# Designing an antibody Fv against dephospho-CoA kinase

The target was dephospho-CoA kinase from Thermicanus, the enzyme that catalyses the last step of coenzyme A synthesis. The site was a mostly helical surface, bordered by loops and strands, that mixed charged side chains with hydrophobic ones.

Target sequence: MGSECAMIIGLTGGIATGKSTVSALLASRGAHLIDSDQIVRLVVERGKPAYEEIVKYFGGKILLPDGQVDRKELGRIIFSNPEKRAVLEKITHPHIFREIKERIEVAKAEGKELIFLDAPLLFETGLDRQVDLTLLIDTDERIQMERLIKRDQLSREEAERRIEAQMPMEEKRKKADYILSNRGSMEELEEEVERFLKWVEEKRG

Starting antibody Fv: VH: QVQLQQPGAEVVKPGASVRLSCKASGYTFTRYEMNWVKQRPGQGLEWIGNIFPKRGVTNHNEKFKSKATLTADTSSSTAYMQLSSLTSDDSAVYYCARQRKGDFALDYWGQGTTLTVSS VL: DVQMTQSPASLSVSVGETVTITCRASENILDYLAWYQQKQGKSPQLLVYAASKLAAGVPSRFSGSGSGTQYSLKINSLQSEDFGSYYCQHGQLFLSTFGSGTKLEIK

The predicted pose of the binder on its target:
Amino acid sequence: MGSECAMIIGLTGGIATGKSTVSALLASRGAHLIDSDQIVRLVVERGKPAYEEIVKYFGGKILLPDGQVDRKELGRIIFSNPEKRAVLEKITHPHIFREIKERIEVAKAEGKELIFLDAPLLFETGLDRQVDLTLLIDTDERIQMERLIKRDQLSREEAERRIEAQMPMEEKRKKADYILSNRGSMEELEEEVERFLKWVEEKRG
Amino acid sequence: QVQLQQPGAEVVKPGASVRLSCKASGYTFTRYEMNWVKQRPGQGLEWIGNIFPKRGVTNHNEKFKSKATLTADTSSSTAYMQLSSLTSDDSAVYYCARQRKGDFALDYWGQGTTLTVSS
Amino acid sequence: DVQMTQSPASLSVSVGETVTITCRASENILDYLAWYQQKQGKSPQLLVYAASKLAAGVPSRFSGSGSGTQYSLKINSLQSEDFGSYYCQHGQLFLSTFGSGTKLEIK
Repeated sequence: MGSECAMIIGLTGGIATGKSTVSALLASRGAHLIDSDQIVRLVVERGKPAYEEIVKYFGGKILLPDGQVDRKELGRIIFSNPEKRAVLEKITHPHIFREIKERIEVAKAEGKELIFLDAPLLFETGLDRQVDLTLLIDTDERIQMERLIKRDQLSREEAERRIEAQMPMEEKRKKADYILSNRGSMEELEEEVERFLKWVEEKRG
Repeated sequence: QVQLQQPGAEVVKPGASVRLSCKASGYTFTRYEMNWVKQRPGQGLEWIGNIFPKRGVTNHNEKFKSKATLTADTSSSTAYMQLSSLTSDDSAVYYCARQRKGDFALDYWGQGTTLTVSS
Repeated sequence: DVQMTQSPASLSVSVGETVTITCRASENILDYLAWYQQKQGKSPQLLVYAASKLAAGVPSRFSGSGSGTQYSLKINSLQSEDFGSYYCQHGQLFLSTFGSGTKLEIK
């Protein structure tokens, strides 16, 4: 079975839907995961080409004392400014896409048959067009809200804003190839993961 | 063997519409964007747009936004481009081409359809 | 939008010569550049992708190079089957742009 038989699966979910738990379960079953958040941090590190362009456009005010990009400050600036957000995306997306491609090629060369691209903004960025199948981790809106408030120690108002900043879950459900519900116990989640993996095997054959 | 099959020629009257086809085989049609490229006699290549067949999402060169409508039939693995309100400027060879993941190069091309808009 | 400036527009050369065709982008395109060959009356064929990687089956006498805003296609020891038109292309997820082309003619 050659690298050409590998299947690339985009893994996404709404905020606080438990995507990281599903990622861990997939990894424990031998799946290869590519973490897009790690890649985003990597491509903007001091010394990288995207870092130079970011500092040129935004100035030194977005740097931490050690010279790394202050991602919180940069996030604050672009949240309320669509034009600056578009510039940042134009600077960073080509580097992110290249790094993702390289990691997929390495995984294929190592004989990995299932490769998951873990991307919180899979649909928002168009990364779904670069994968074979999409997996959405879903839960009830109430459970999502409760988890987000507890996890990040937010007011309800703050949690509502974070959820509203993402593509609506209804829209994500329409785009996804498979929806995995994380509503219950760890045992139920493991069963859902096994069911999903069986479904993937059927799509491979 | 990846193949993109296009009709060789189409002859249409000015003012009409035409739907050009591109039948794909040898790969999973829904997983790759299909691109359309125009070439007038003796001239260069002009990108018209693409479609992601799985979801029907399209992008266009602004020049062609009102001229070309891109669709795909996943059950037959066929991409379509409809050209409307045809004039002599639309006489050209039209290619379909598959887009690679990651680097966005066009790795497989159809043979092209020669469209002639003539009274 | 990115503009691609390709030069020369035409080139008259002999078999055995070495040819260089250039493509300039209006902004840094980060090696998202491909080269195509189109023989008279035929479809374009991919030669080079990602600025420097040869497509399957392309002879080693072809090479792509460059970075940033300036890229080149080089043909070492030109063969008779290499005459035709050459195009560069910048590809993006949502947009594609071709250079104007270079016609390579026999001297």

Binder residues carry the prefix H: for the heavy chain or L: for the light chain, and target residues have no prefix. Numbering runs sequentially along each chain and follows no antibody scheme. All structures were computed, and each effect came from comparing predicted interfaces, with nothing measured. Every variant was built on the current lead, the best design up to that point.

Variant 1. L:Tyr32Leu was expected to weaken binding greatly. In CDR-L1, the tyrosine had rested against Pro94 and hydrogen-bonded to its backbone. With leucine there, the binder could not be placed reliably on the target. Leucine lacks both the flat ring and the hydroxyl, so this result alone could not show which mattered. The starting design remained the current lead.

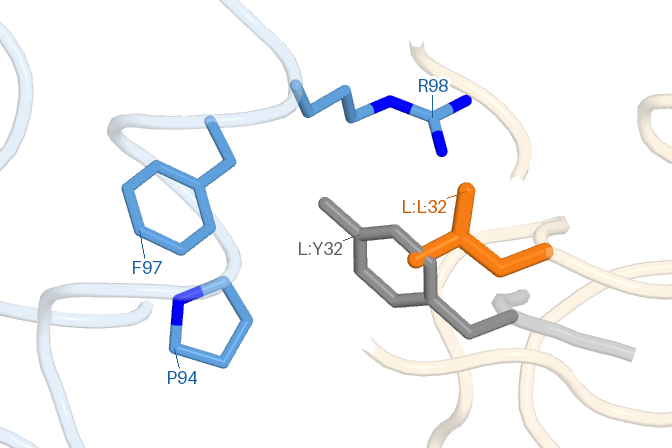
L:Tyr32Leu is shown near Pro94, Phe97 and Arg98, with the old side chain in gray, the new one in orange and target residues in blue. These views use one predicted model apiece and draw its polar contacts as dashes; the text goes by what most predictions agree on, which may be fewer bonds.

Variant 2. As for H:Asn59Gly, the binder was predicted to bind about as well as before. The CDR-H2 asparagine had hydrogen-bonded to Arg129, whereas glycine made no consistent contact. That bond was apparently dispensable, perhaps because other binder residues also held the arginine. The mutation was not kept.

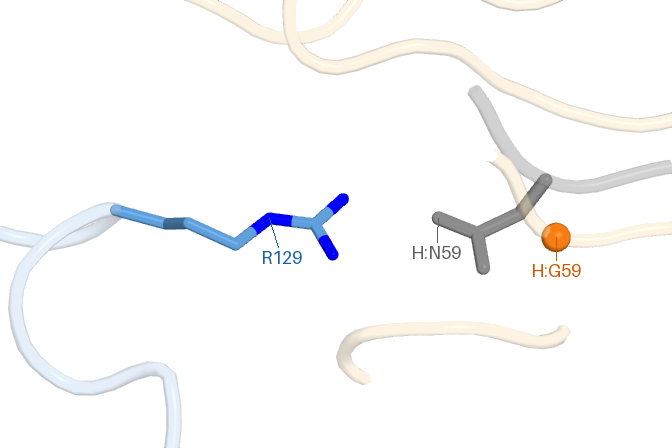
H:Asn59Gly is shown beside target Arg129.

Variant 3. Following H:Phe52Asn and H:Phe104Tyr, the modelled complex was far less stable. H:Phe52 in CDR-H2 had lain against Arg129, and H:Phe104 in CDR-H3 against Gln130. The variant had no dependable binding geometry. Aromatic rings pair well with the flat, charged end of arginine, so losing H:Phe52 was a plausible cause, though the added hydroxyl could also have contributed. Both mutations were dropped.

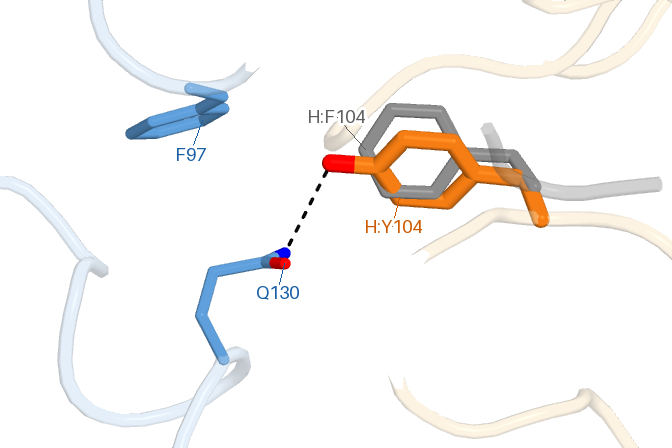
H:Phe104Tyr is shown with target Phe97 and Gln130.

Variant 4. For H:Glu33Tyr with H:Asn50Glu, the computed verdict was strongly destabilizing. H:Glu33 in CDR-H1 had formed a salt bridge with Arg129, which H:Asn50 in CDR-H2 only grazed. No trustworthy complex emerged afterwards. The pair effectively moved a negative charge and left a bulky ring in its place, suggesting that an acid merely somewhere near Arg129 was not enough. Neither mutation was tested alone or retained.

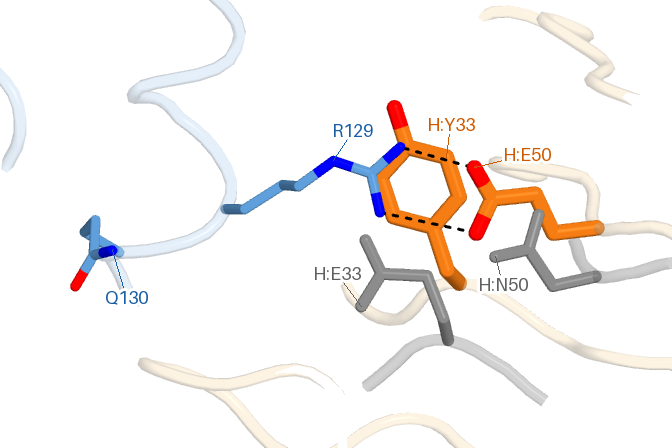
H:Glu33Tyr and H:Asn50Glu are shown with target Arg129 and Gln130.

Variant 5. L:Tyr32Phe was expected to improve binding. Removing the hydroxyl cost the hydrogen bond to the Pro94 backbone, and the ring settled against Phe97 and Arg98 instead. Read alongside the leucine result, this suggested that the ring was the valuable part, offering a flat face to both an aromatic neighbour and an arginine. This variant became the current lead.

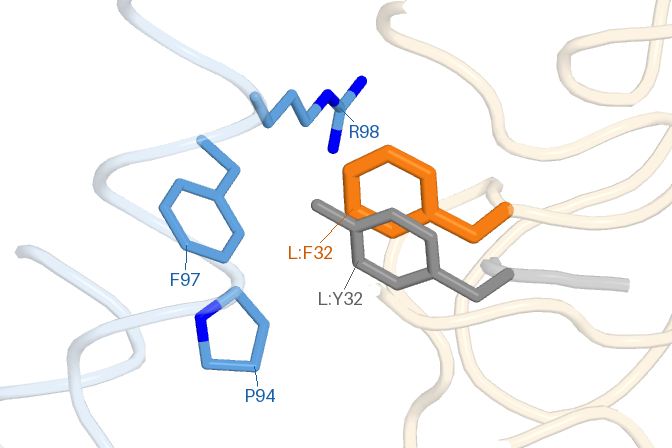
L:Tyr32Phe is shown with target Pro94, Phe97 and Arg98.

Variant 6. With H:Val57Ser and L:Lys53Gly, the binder ended up binding better in the prediction. In CDR-H2, serine turned valine's marginal contact with Arg129 into a hydrogen bond. In CDR-L2, glycine gave up a salt bridge with Glu105 but also removed a positive charge from beside target Lys101. Elsewhere, H:Asp103 came into contact with that same lysine. Either mutation could have supplied the gain, and both were carried forward.

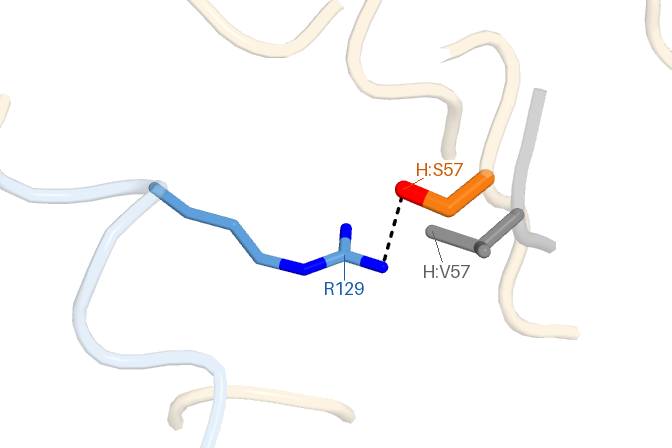
H:Val57Ser is shown beside target Arg129.

Variant 7. Following H:Ser57Asn and L:Phe32Leu, the complex was predicted to be much less stable. The serine had bonded to Arg129 and the phenylalanine had met Phe97 and Arg98, but their replacements could not be located with confidence. The result fitted the earlier loss with L:Leu32, although the larger asparagine might have added to it. The current lead stood.

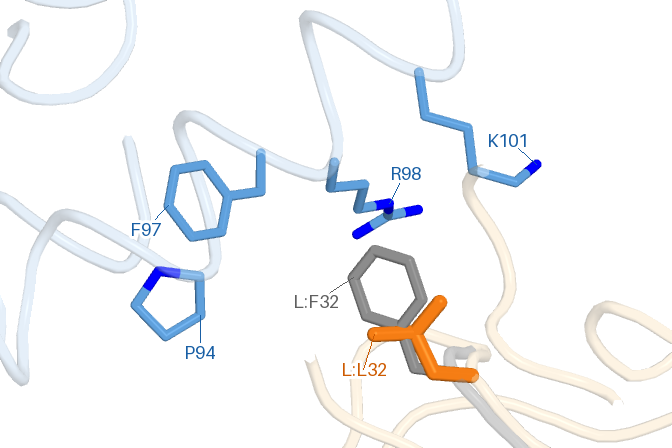
L:Phe32Leu is shown with target Pro94, Phe97, Arg98 and Lys101.

Variant 8. The prediction for H:Phe104Asn was a large destabilization. Both side chains only brushed Gln130, while contact with target Lys101 passed from H:Asp103 to L:Phe32. These small shifts did not explain so large a loss. One possibility was that the phenylalanine supported the shape of CDR-H3. The mutation was discarded.

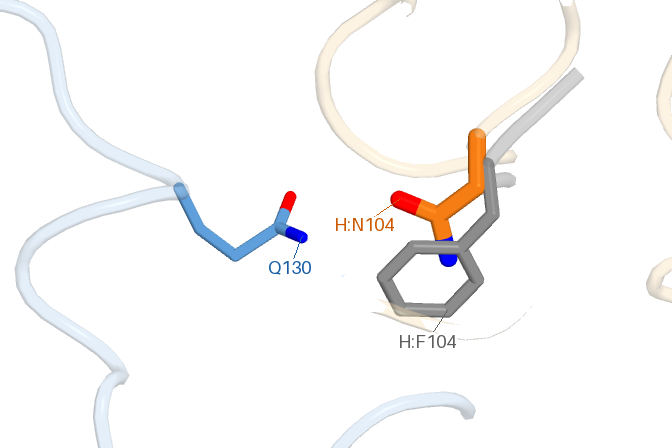
H:Phe104Asn is shown beside target Gln130.

Variant 9. H:Arg31Leu with H:Lys54Arg was expected to weaken binding. In CDR-H1, arginine had leaned on Asp132, whereas leucine hardly reached it or Arg129. In CDR-H2, the new arginine preserved lysine's salt bridge with Asp177 and added close packing there. H:Phe104 gained contact with Phe97, and H:Asp103 lost target Lys101. A nonpolar leucine may have suited this acidic edge poorly, but its effect was not isolated. Neither mutation was kept.

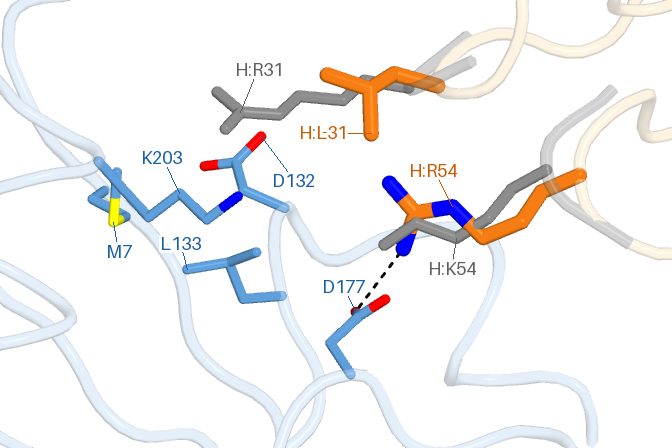
H:Arg31Leu and H:Lys54Arg are shown with target residues including Asp132, Leu133 and Asp177.

Variant 10. As for H:Arg55Ile with L:Asp31Asn, predicted binding ended up far worse. H:Arg55 in CDR-H2 had formed a salt bridge with Asp128 and lain along Lys175, bonding to its backbone. L:Asp31 in CDR-L1 had formed a salt bridge with Arg98. The variant found no convincing placement, probably because each mutation erased a complementary charge, though their shares were unknown. The current lead was unchanged.

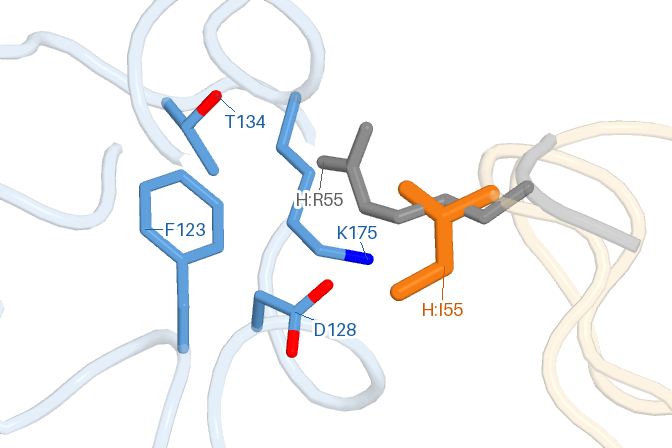
H:Arg55Ile is shown with the variant laid onto the earlier design's pose, near target Phe123, Asp128, Thr134 and Lys175.

Variant 11. Following H:Gly102Trp, the modelled complex was more stable. This CDR-H3 glycine had offered only a backbone hydrogen bond to Gln130. Tryptophan kept it, added a bond to the Gln130 backbone, and nestled among Phe97, Ile100, Lys101, Ile104, Leu117, Leu127 and Gln130. Its large ring system appeared to fill a mostly hydrophobic pocket that glycine had left empty, outweighing a lost contact between H:Arg31 and Asp132. This variant became the current lead.

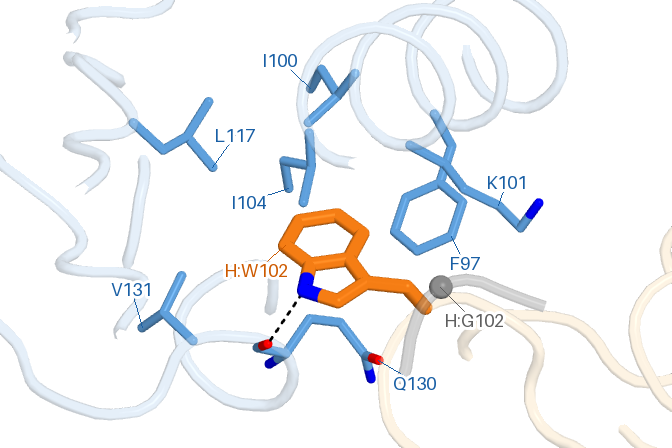
H:Gly102Trp is shown with target residues including Phe97, Ile100, Ile104, Leu117 and Gln130.

Variant 12. For H:Asn59Gln, the computed verdict was neutral. By now the asparagine only skimmed Arg129, and the longer glutamine did likewise, while L:Leu93 picked up contact with Gly126. Together with the glycine result, this suggested a tolerant position that contributed little. The asparagine stayed.

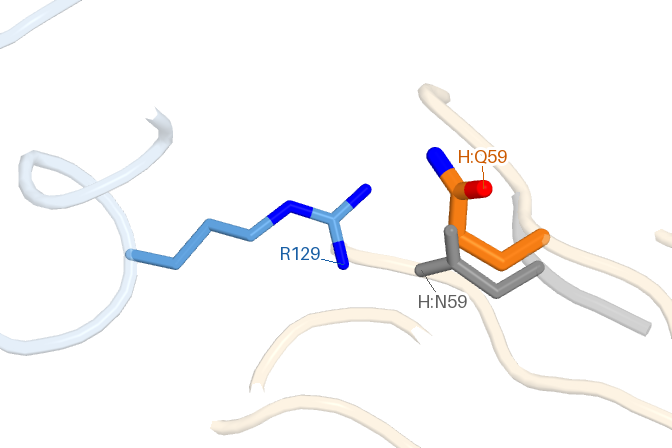
H:Asn59Gln is shown beside target Arg129.

Variant 13. H:Ser57Trp with L:Leu30Tyr was expected to weaken binding severely. Tryptophan pressed against Arg129 and Lys175 without serine's hydrogen bond. In CDR-L1, leucine had covered Pro94, His95 and Arg98; tyrosine stayed against the first two, bonded to Arg98 through its backbone and reached Glu53 with another hydrogen bond. However, H:Arg55 lost its salt bridge with Asp128, and H:Lys101 lost its hold on Val131. The added bulk may have displaced interactions worth more than those it created. Both mutations were dropped.

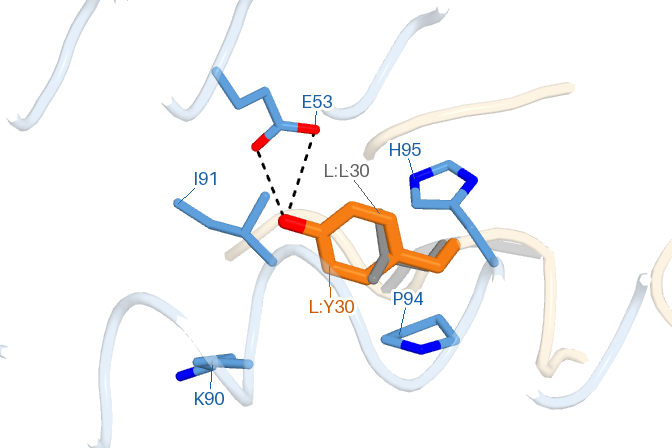
L:Leu30Tyr is shown with the old binder laid onto the new pose, near target Glu53, Lys90, Ile91, Pro94 and His95.

Variant 14. With H:Trp102Tyr and L:Leu30Thr, the binder was predicted to bind far worse. Tyrosine preserved the hydrogen bonds with Gln130 but no longer reached Phe97, Leu117 or Leu127. Threonine kept Pro94 and His95 but lost Arg98, and H:Lys101 again let go of Val131. An incompletely filled pocket was a likely contributor, although the light-chain mutation could not be excluded. The current lead held.

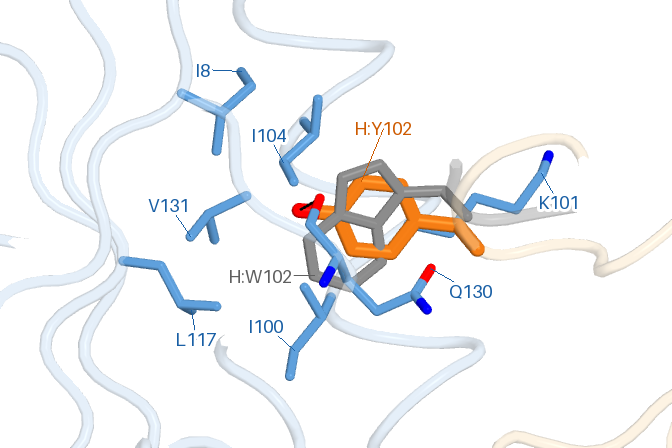
H:Trp102Tyr is shown with target residues including Ile100, Lys101, Ile104, Leu117 and Gln130.

Variant 15. Following H:Trp102Glu, the computed complex was far less stable. Tryptophan's broad contact with the pocket gave way to a structure too uncertain to interpret. Burying a carboxylate among nonpolar side chains is costly, and nearby target Lys101 apparently could not compensate. With glycine and tyrosine, this pointed to a need for a large hydrophobic side chain. Tryptophan was retained.

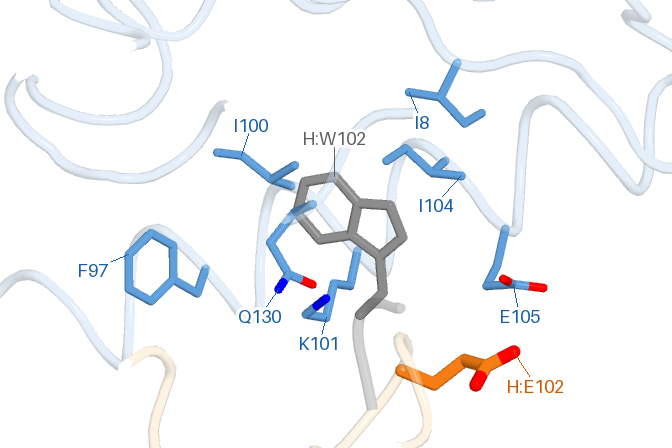
H:Trp102Glu is shown with target residues including Phe97, Ile100, Lys101, Ile104 and Gln130.

Variant 16. The prediction for L:Leu30Ile with L:Phe32Tyr was neutral for binding. Isoleucine held Pro94 and His95 but lost Arg98. Tyrosine shifted the ring from Phe97 and Arg98 back to Pro94, hydrogen-bonding to the backbones of Pro94 and Arg98, and L:Leu93 gained Gly126. Since phenylalanine had earlier beaten tyrosine, either the mutations offset each other or that preference depended on the surrounding design. Neither was adopted.

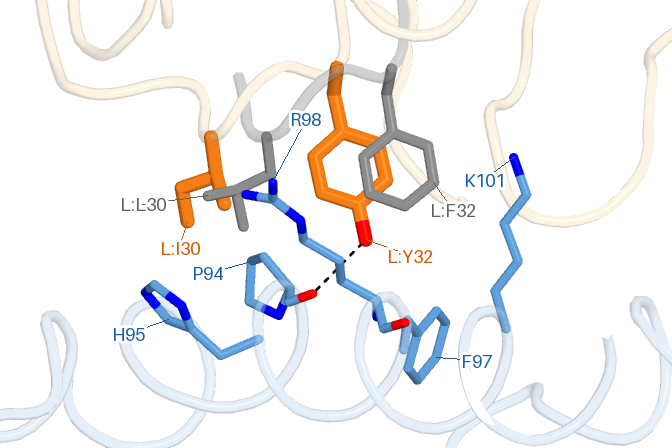
L:Leu30Ile and L:Phe32Tyr are shown with target Pro94, His95, Phe97, Arg98 and Lys101.

Variant 17. H:Lys101Thr with L:Gly53Lys was expected to improve binding. In CDR-H3, threonine stayed against Gln130 but gave up lysine's contact with Val131 and its bonds to the Arg129 and Val131 backbones. The restored L:Lys53 regained its salt bridge with Glu105, along with its unfavorable closeness to target Lys101. H:Glu33 gained a hydrogen bond to Gln130, and H:Trp102 reached Ile8. The shorter threonine may have let the neighbouring tryptophan seat more fully, but neither mutation could be credited alone. Both were kept.

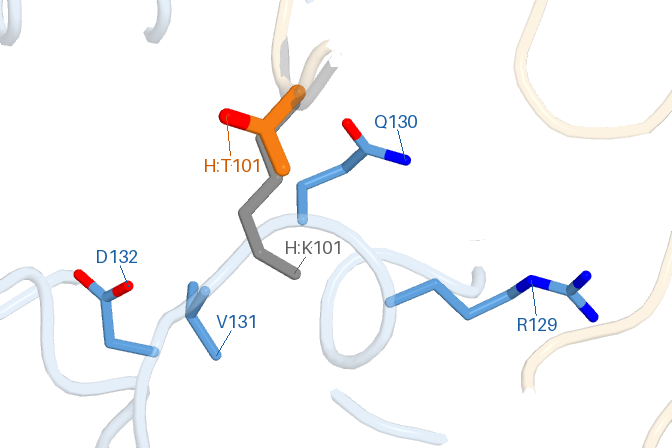
H:Lys101Thr is shown with target Arg129, Gln130, Val131 and Asp132.

Variant 17 was the best design overall, with a confidently modelled interface and far better predicted binding than the start. It carried H:Val57Ser, H:Lys101Thr, H:Gly102Trp and L:Tyr32Phe, while L:Lys53 had returned to its original identity.

Final design: VH: QVQLQQPGAEVVKPGASVRLSCKASGYTFTRYEMNWVKQRPGQGLEWIGNIFPKRGSTNHNEKFKSKATLTADTSSSTAYMQLSSLTSDDSAVYYCARQRTWDFALDYWGQGTTLTVSS VL: DVQMTQSPASLSVSVGETVTITCRASENILDFLAWYQQKQGKSPQLLVYAASKLAAGVPSRFSGSGSGTQYSLKINSLQSEDFGSYYCQHGQLFLSTFGSGTKLEIK

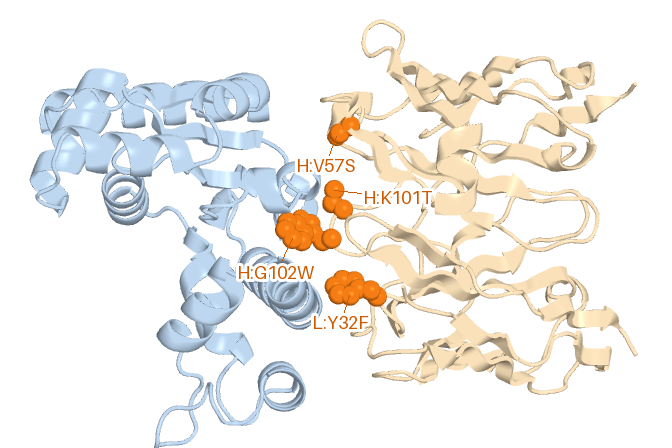
The whole final complex is shown with the target in pale blue, the binder in pale orange and side chains that differ from the start as orange spheres.

Against this target, the predictions favored aromatic side chains at a few key positions. The clearest evidence, from single mutations, supported H:Trp102 in the pocket lined by Phe97, Ile100, Ile104, Leu117 and Leu127, and a ring such as L:Phe32 against the helix bearing Pro94 and Arg98. H:Phe104 also mattered despite its modest contacts.

Around these anchors, the predictions favored matching charges and hydrogen bonds, although this evidence came from paired mutations. Arg129 was best surrounded by the acidic H:Glu33, the aromatic H:Phe52 and the small, polar H:Ser57. The basic H:Arg55 and H:Lys54 faced Asp128 and Asp177, the acidic L:Asp31 faced Arg98, and a medium-sized hydrophobic residue such as L:Leu30 covered Pro94 and His95. H:Asn59 tolerated both replacements tried.

The predictions argued against swapping the aromatic anchors for smaller or charged residues, removing the salt bridges to Arg129, Asp128 and Arg98, and putting bulky rings in place of H:Ser57 and L:Leu30 together. Added size appeared to help where the target had a pocket to receive it.